Interviewer: Which two sequences do we start from?

Designer: The target is a bacterial glyoxalase, possibly just one domain of it, and the binder is a nanobody. Each chain is numbered sequentially from its first residue.
Target: MVHLGNHLKMMLDRSLRVRAREFYHGLLECKVLASPMPDLDLYEFADGVVLGLFIVDDRAAVLSETDHLKAAWLEIKVDDPAAWKARLEAFGVREVAFPDPSRFFFHAPGGQVFRLAPIDGGL
Starting nanobody: DVQLQESGGGLVQAGGSLRLSCAASGSVSFDKMVGWWRQAPGKEREFVARIFLLSSIYLADSVKGRFTISIDSAENTLALQMNRLKPEDTAVYYCFAFNKKSYWGQGTQVTVSS

Co-folded model of the target and the binder:
Amino acid sequence: MVHLGNHLKMMLDRSLRVRAREFYHGLLECKVLASPMPDLDLYEFADGVVLGLFIVDDRAAVLSETDHLKAAWLEIKVDDPAAWKARLEAFGVREVAFPDPSRFFFHAPGGQVFRLAPIDGGL
Amino acid sequence: DVQLQESGGGLVQAGGSLRLSCAASGSVSFDKMVGWWRQAPGKEREFVARIFLLSSIYLADSVKGRFTISIDSAENTLALQMNRLKPEDTAVYYCFAFNKKSYWGQGTQVTVSS
């Protein structure tokens, strides 16, 4: 039996570190965890998933916003999708076009694609 | 009981100015996210401007350079100064606040005649 773990890592350009903290901690209310390294920021979601952002200075080490469309897309689950969509739009996220208009996808700071989905387990 | 109340809407000619205000009452706080949205007849609600964490301002491209958003902390009011108004700015303008919960005002009509 193999389980997928609850820790994710991604690279983030240093110029976006403050914007990412505003997003994950400020807007999404992730807990900021103590980190073993000065250039690793750890954000814990309410369900215990931890997102680690490796802060880098080399732009060749990060994907562009467009290139994130070719990478893994993630999902955040929320209690009120309509309310959260408004909050995300007001924050200034860029929407990712998708053929099904009932689904909302967006770029987080740094380009990572997330789907906004309800908690209730609906697909 | 109204928790957010907009005022300052009205009829104005193109090129004119209006100042919208939003007063908060009760437990509503402006210290996380506050802003303005608008909805024109037959259109979806559209983002206008917001302040995040009392300092980070973001305006929609369509209003940059014409609209200014501000908070009066002493009066607990949010303002939207709208200059060089255009007919396409005609809409109901809604005050919005988020801190743990989302709060919306009832809206104030802005009509810009050509």
These structures and binding effects all come from computation; none has been measured.

Interviewer: Where does the nanobody sit?

Designer: In the model it covers two helical stretches of the target, E22 to L27 and A83 to F91, plus loop residues E29 and G92. The middle is mostly nonpolar. The nanobody's M33, F47, R50, F52 and Y58 gather around the target's A90, F91 and neighbors, while W37 lies against A86 and E89. F98 reaches L27, W84 and R87. At the edges, K32 pairs with E29 and hydrogen-bonds to the backbone of G26, and S102 hydrogen-bonds to R87.

Interviewer: Trial 1 is V34->A, in CDR1. Is that variant worth synthesizing if the goal is tighter binding?

Designer: V34 has no steady contact with the target. Even so, the answer is no: the variant is predicted to bind far worse, so the start remains the best design so far. A34 touches nothing on the target either, but F98 of the nanobody loses its packing on W84. Perhaps the smaller side chain leaves a gap that unsettles its neighbors.

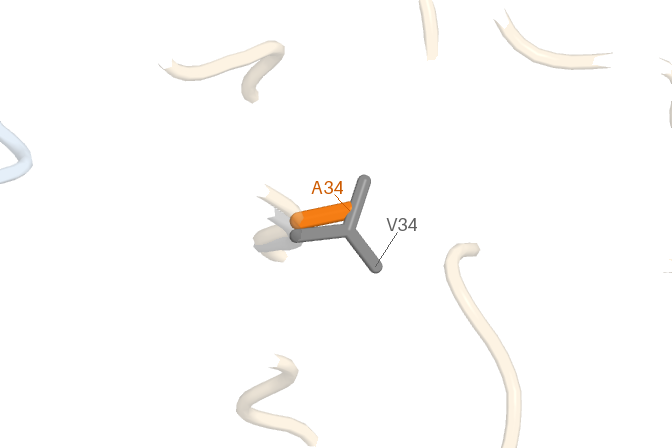
V34->A, with the old side chain in gray and the new one in orange; target residues are blue in these close-ups, but none is close enough to be drawn here. In every panel, a dashed line is a polar contact in that particular model; a bond that most other predictions lack is treated as absent in the text.

Interviewer: Trial 2 is F52->Y, in CDR2. Is this a stronger or weaker binder than the best design so far?

Designer: F52 nestles among the target's E22, G26, L27 and F91. The prediction is weaker, by a large margin, and the edit is dropped. The model can't place Y52 with confidence. The likely problem is the added hydroxyl, a polar group in a largely greasy spot.

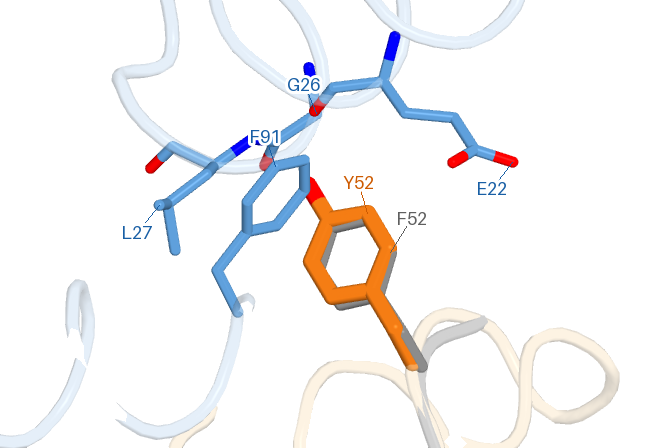
F52->Y, laid onto the earlier design's pose, with target residues E22, G26, L27 and F91.

Interviewer: Trial 3 is F98->M, in CDR3. Does it retain, exceed or fall short of the binding of the best design so far?

Designer: F98 packs against L27, W84 and R87 of the target. The variant is expected to fall far short, so F98 stays. M98 has no reliable placement in the model. Methionine is nonpolar too, so the loss may come from giving up the flat aromatic ring.

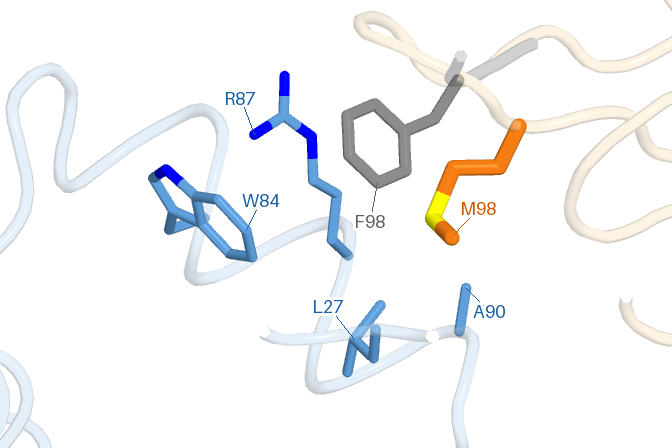
F98->M, with target residues L27, W84, R87 and A90.

Interviewer: Trial 4 is M33->E, in CDR1. Is it an upgrade for binding?

Designer: M33 lies on the target's A90 and F91. By prediction it's a downgrade, and a large one, so the start is still the best design so far. No trustworthy position emerges for E33. A negative charge probably sits badly against two nonpolar residues.

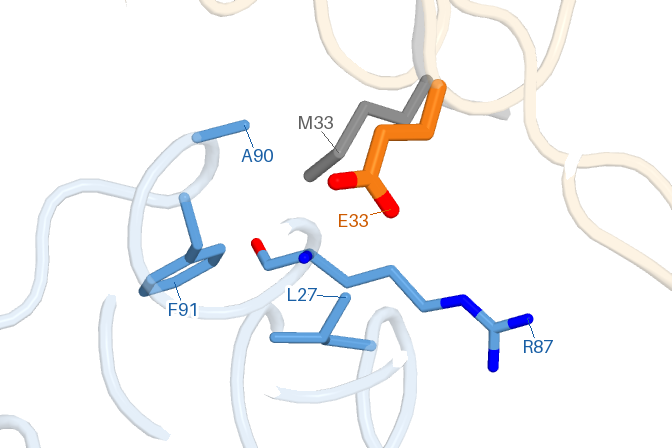
M33->E, laid onto the earlier design's pose, with target residues L27, R87, A90 and F91.

Interviewer: Trial 5 is L54->G, in CDR2. If that were the only difference from the best design so far, would binding remain the same?

Designer: L54 makes no steady contact with the target. Binding would not stay the same; it is predicted to increase. The edit is carried forward, and the design with G54 becomes the best so far. G54 makes no steady contact either, so the contacts don't explain the gain.

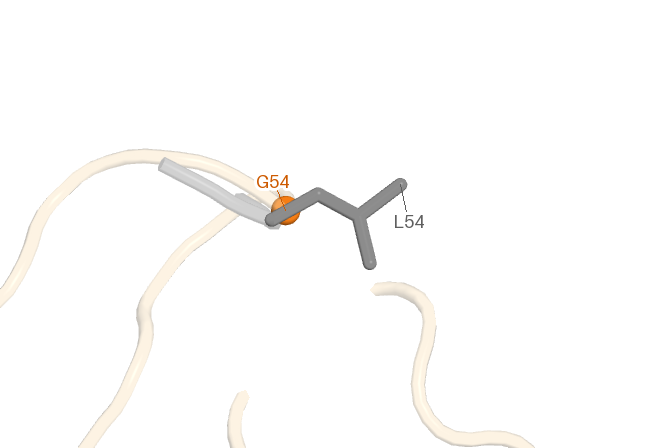
L54->G, with no target residue close enough to be drawn.

Interviewer: Trial 6 is S56->T, also in CDR2 and made on the G54 design. Is it worth synthesizing for tighter binding?

Designer: S56 only grazes E22 of the target. Probably not worth it: the variant is modelled as a far weaker binder, and S56 stays. T56 can't be positioned with confidence. Threonine is only slightly bulkier than serine, so size is at best a tentative explanation.

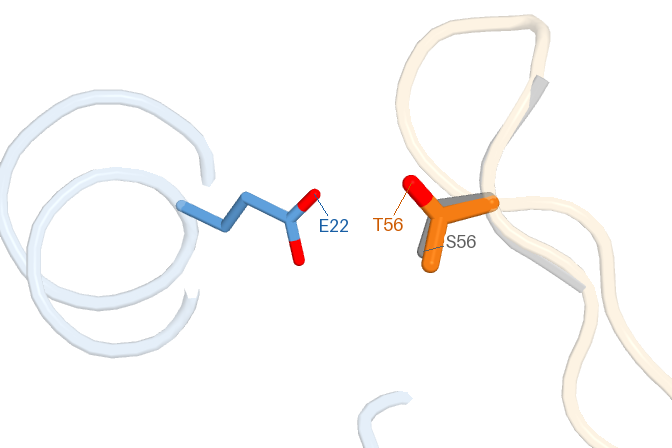
S56->T, laid onto the earlier design's pose, with target residue E22.

Interviewer: Trial 7 returns to M33->E, this time with G54 in place. Is it now stronger or weaker than the best design so far?

Designer: M33 still packs on A90 and F91 of the target. Weaker again, and by a lot, according to the prediction; M33 is kept. E33 is no better placed than before. The same inference holds: a charge suits this nonpolar patch poorly, and G54 doesn't rescue it.

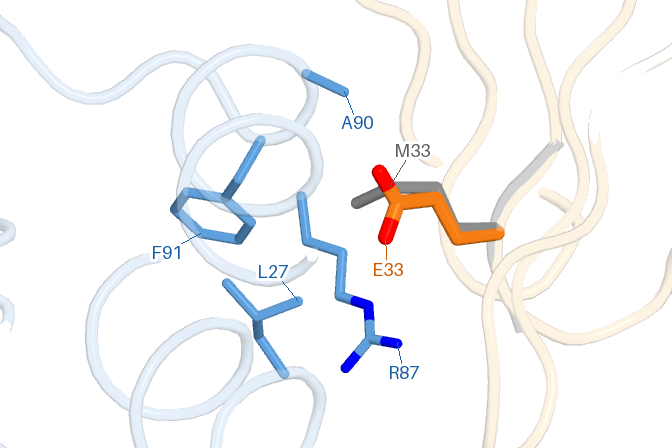
M33->E in the G54 design, laid onto the earlier design's pose, with target residues L27, R87, A90 and F91.

Interviewer: Trial 8 is K32->R, in CDR1. Does it retain, exceed or fall short of the best design's binding?

Designer: K32 forms a salt bridge with the target's E29 and a hydrogen bond to the backbone of G26. The arginine version is predicted to fall far short, so K32 stays. Yet R32 keeps both interactions, adds a hydrogen bond to the backbone of L27 and packs on E29. The contacts give no reason for the loss, which shows that a longer contact list need not mean a better design.

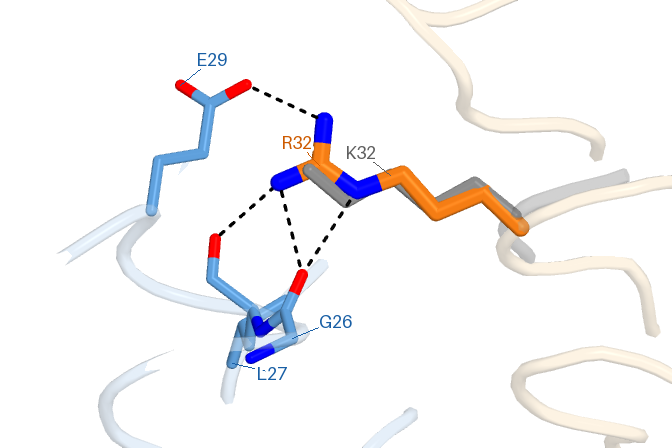
K32->R, with target residues G26, L27 and E29.

Interviewer: Trial 9 is Y58->H, in CDR2. Is it an upgrade?

Designer: Y58 packs on F91 and G92 of the target. It's a downgrade in the prediction, again a large one, and Y58 is retained. H58 still rests on G92 but no longer on F91. The smaller, more polar ring probably covers the nonpolar surface less well.

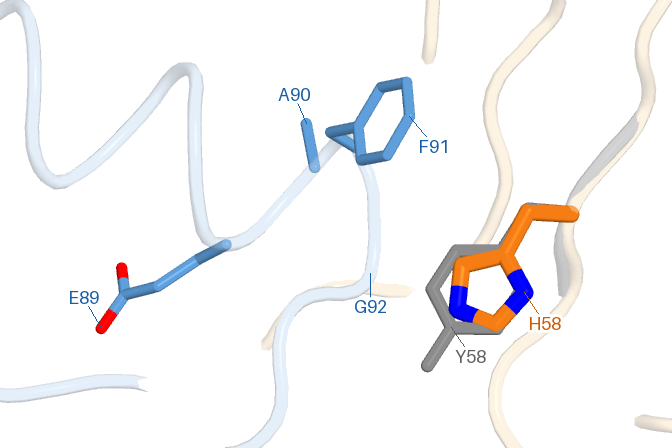
Y58->H, with target residues E89, A90, F91 and G92.

Interviewer: Trial 10 is S56->Q. If it were the only change to the best design so far, would binding hold steady?

Designer: S56 makes just that slight contact with E22 of the target. Binding would not hold steady; it is expected to decrease sharply, so serine stays. Q56 actually gains a hydrogen bond to E22 and packs on it. The contacts alone would suggest the opposite result, so they don't account for it. Extra bulk is a possible cause, as with threonine, but an unproven one.

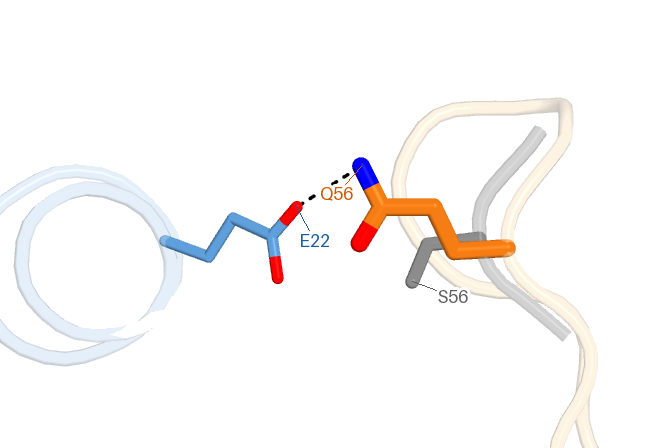
S56->Q, with target residue E22.

Interviewer: Trial 11 is S102->T, in CDR3. Is it worth synthesizing for tighter binding?

Designer: S102 hydrogen-bonds to R87 of the target. Probably not, since predicted binding looks about unchanged; S102 stays in the best design so far. T102 makes the same hydrogen bond. Both side chains carry a hydroxyl, which likely explains the near tie.

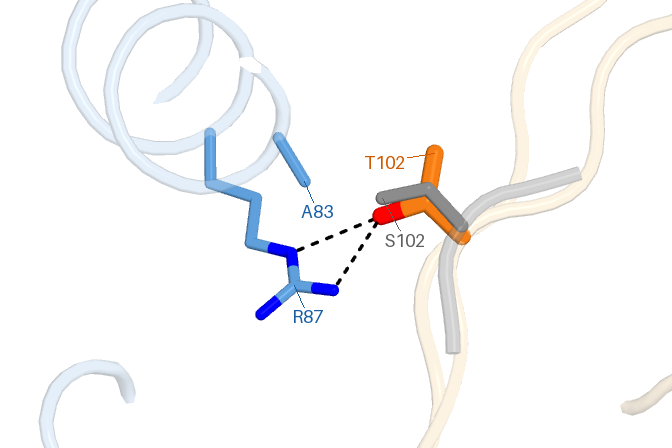
S102->T, with target residues A83 and R87.

Interviewer: Trial 12 is Y58->S. Stronger or weaker than the best design so far?

Designer: Y58 covers the target's F91 and G92. Much weaker, by prediction, and the tyrosine is kept. S58 gets no dependable placement. Serine is small and has no ring, so it probably can't fill the space tyrosine does.

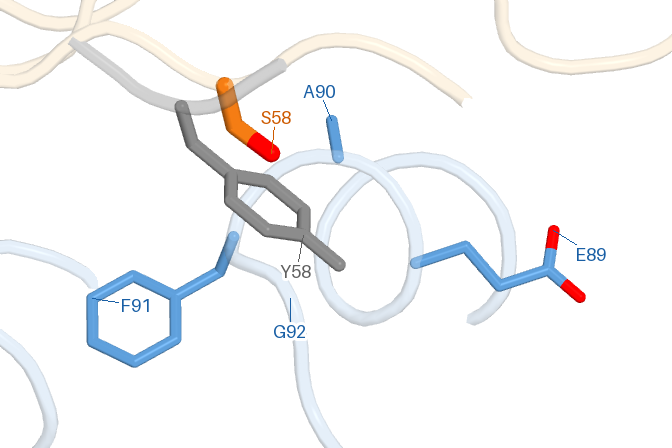
Y58->S, with target residues E89, A90, F91 and G92.

Interviewer: Trial 13 is M33->L, which keeps the side chain nonpolar. Does it retain, exceed or fall short of the best design's binding?

Designer: M33 is the residue on the target's A90 and F91. Leucine is predicted to fall far short, so methionine remains. L33 has no confident position in the model. Being nonpolar is evidently not enough here; methionine's longer, unbranched shape may matter as well.

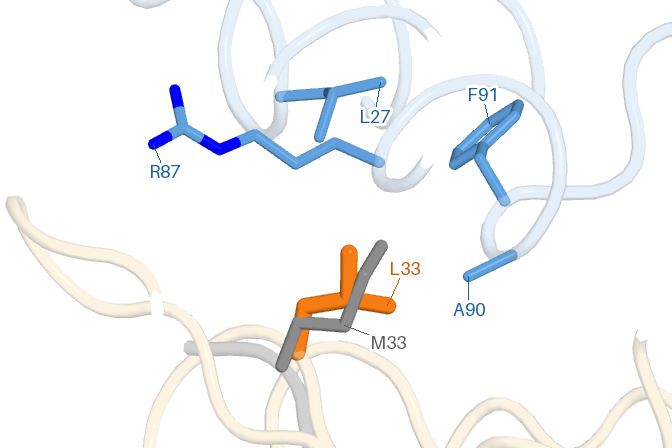
M33->L, with target residues L27, R87, A90 and F91.

Interviewer: Trial 14 is S102->L. Is it an upgrade?

Designer: S102 supplies the hydrogen bond to the target's R87. The prediction calls this a large downgrade, and S102 stays. The model is unsure where L102 goes. Leucine's side chain can't hydrogen-bond, so that link to R87 is probably missed.

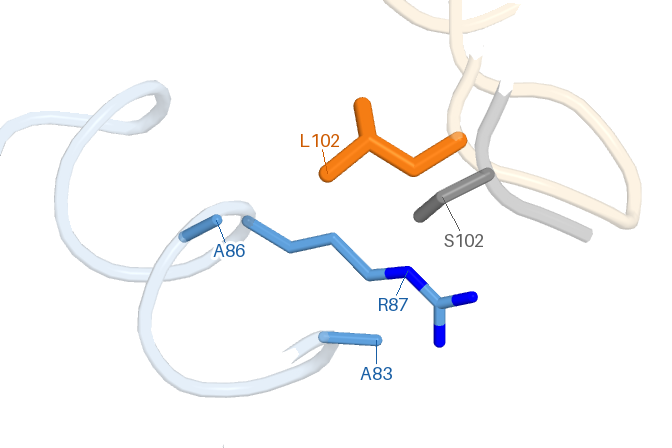
S102->L, with target residues A83, A86 and R87.

Interviewer: Trial 15 is F98->E. As the only difference from the best design so far, would it leave binding the same?

Designer: In the G54 design, F98 packs on W84 and R87 of the target. Binding would not stay the same; a large decrease is predicted, and F98 is kept. E98 has no settled pose. Its charge could in principle attract R87, but it probably can't replace the aromatic packing.

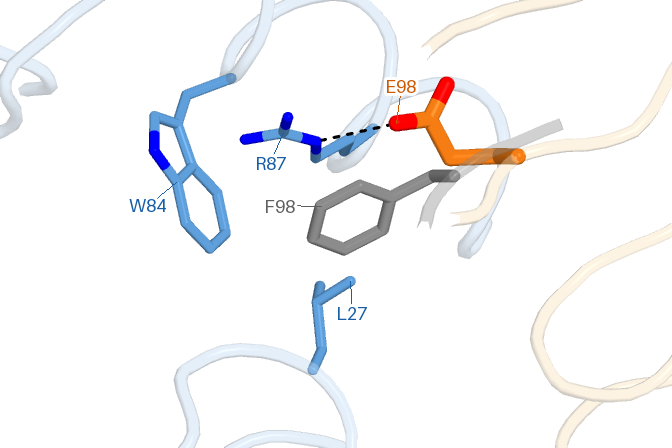
F98->E, with target residues L27, W84 and R87.

Interviewer: Trial 16 is S102->W. Worth synthesizing for tighter binding?

Designer: S102 still holds its hydrogen bond to the target's R87. No: the tryptophan variant is modelled as binding far worse, so S102 remains. W102 can't be placed reliably. So large a side chain may simply not fit where a serine sat.

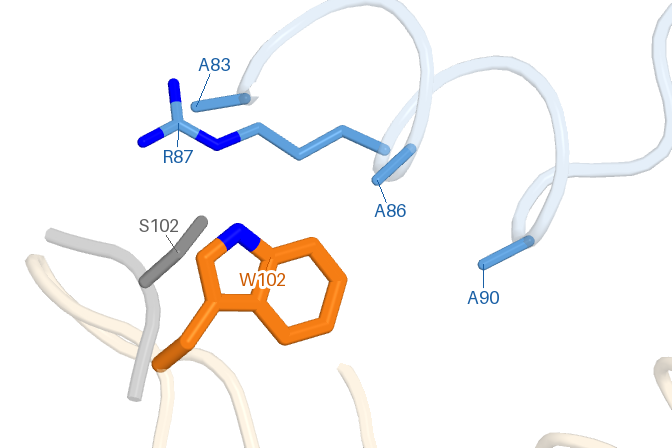
S102->W, with target residues A83, A86, R87 and A90.

Interviewer: Trial 17 is S102->N. Stronger or weaker than the best design so far?

Designer: The starting point is once more S102 and its hydrogen bond to R87 of the target. Stronger, according to the prediction, so N102 joins G54 in the best design. N102 keeps the bond to R87, adds one to the backbone of A83, and packs on both residues. Asparagine is polar and a little longer than serine, which likely lets it engage both.

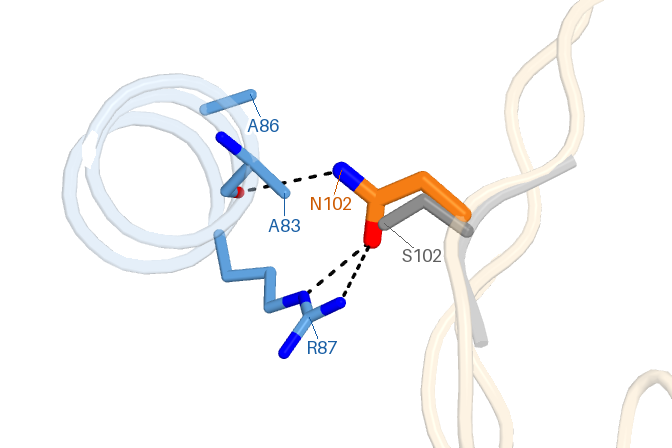
S102->N, with target residues A83, A86 and R87.

Interviewer: Which design comes out best overall?

Designer: The one carrying L54->G and S102->N, predicted to bind far more strongly than the start.
Final nanobody: DVQLQESGGGLVQAGGSLRLSCAASGSVSFDKMVGWWRQAPGKEREFVARIFLGSSIYLADSVKGRFTISIDSAENTLALQMNRLKPEDTAVYYCFAFNKKNYWGQGTQVTVSS

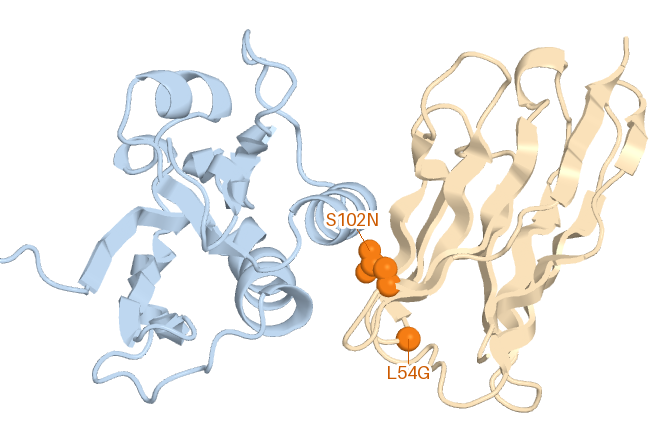
The whole final complex, with the target in pale blue, the nanobody in pale orange, and the side chains that differ from the start as orange spheres.

Interviewer: So what does this target want from a binder?

Designer: The predictions favor a snug nonpolar center with polar contacts at its edges. Against the target's A90 and F91, they favor methionine at 33; both glutamate and leucine lose. Phenylalanine suits 52, where even tyrosine's extra hydroxyl is costly, and 98, where methionine and glutamate both fail. Tyrosine suits 58, facing F91 and G92, better than histidine or serine.

At the edges, lysine at 32 serves E29 and G26, and arginine does worse for reasons the contacts don't show. Position 102 favors a modest polar side chain that reaches R87: serine and threonine are about level, asparagine does better by also reaching A83, and leucine and tryptophan are best avoided.

Positions with little or no contact count too. The predictions favor valine at 34, serine at 56 and glycine over leucine at 54, though the reasons are uncertain. W37, F47 and R50 also touch the target, but no trial varies them, so their importance is untested even in the model.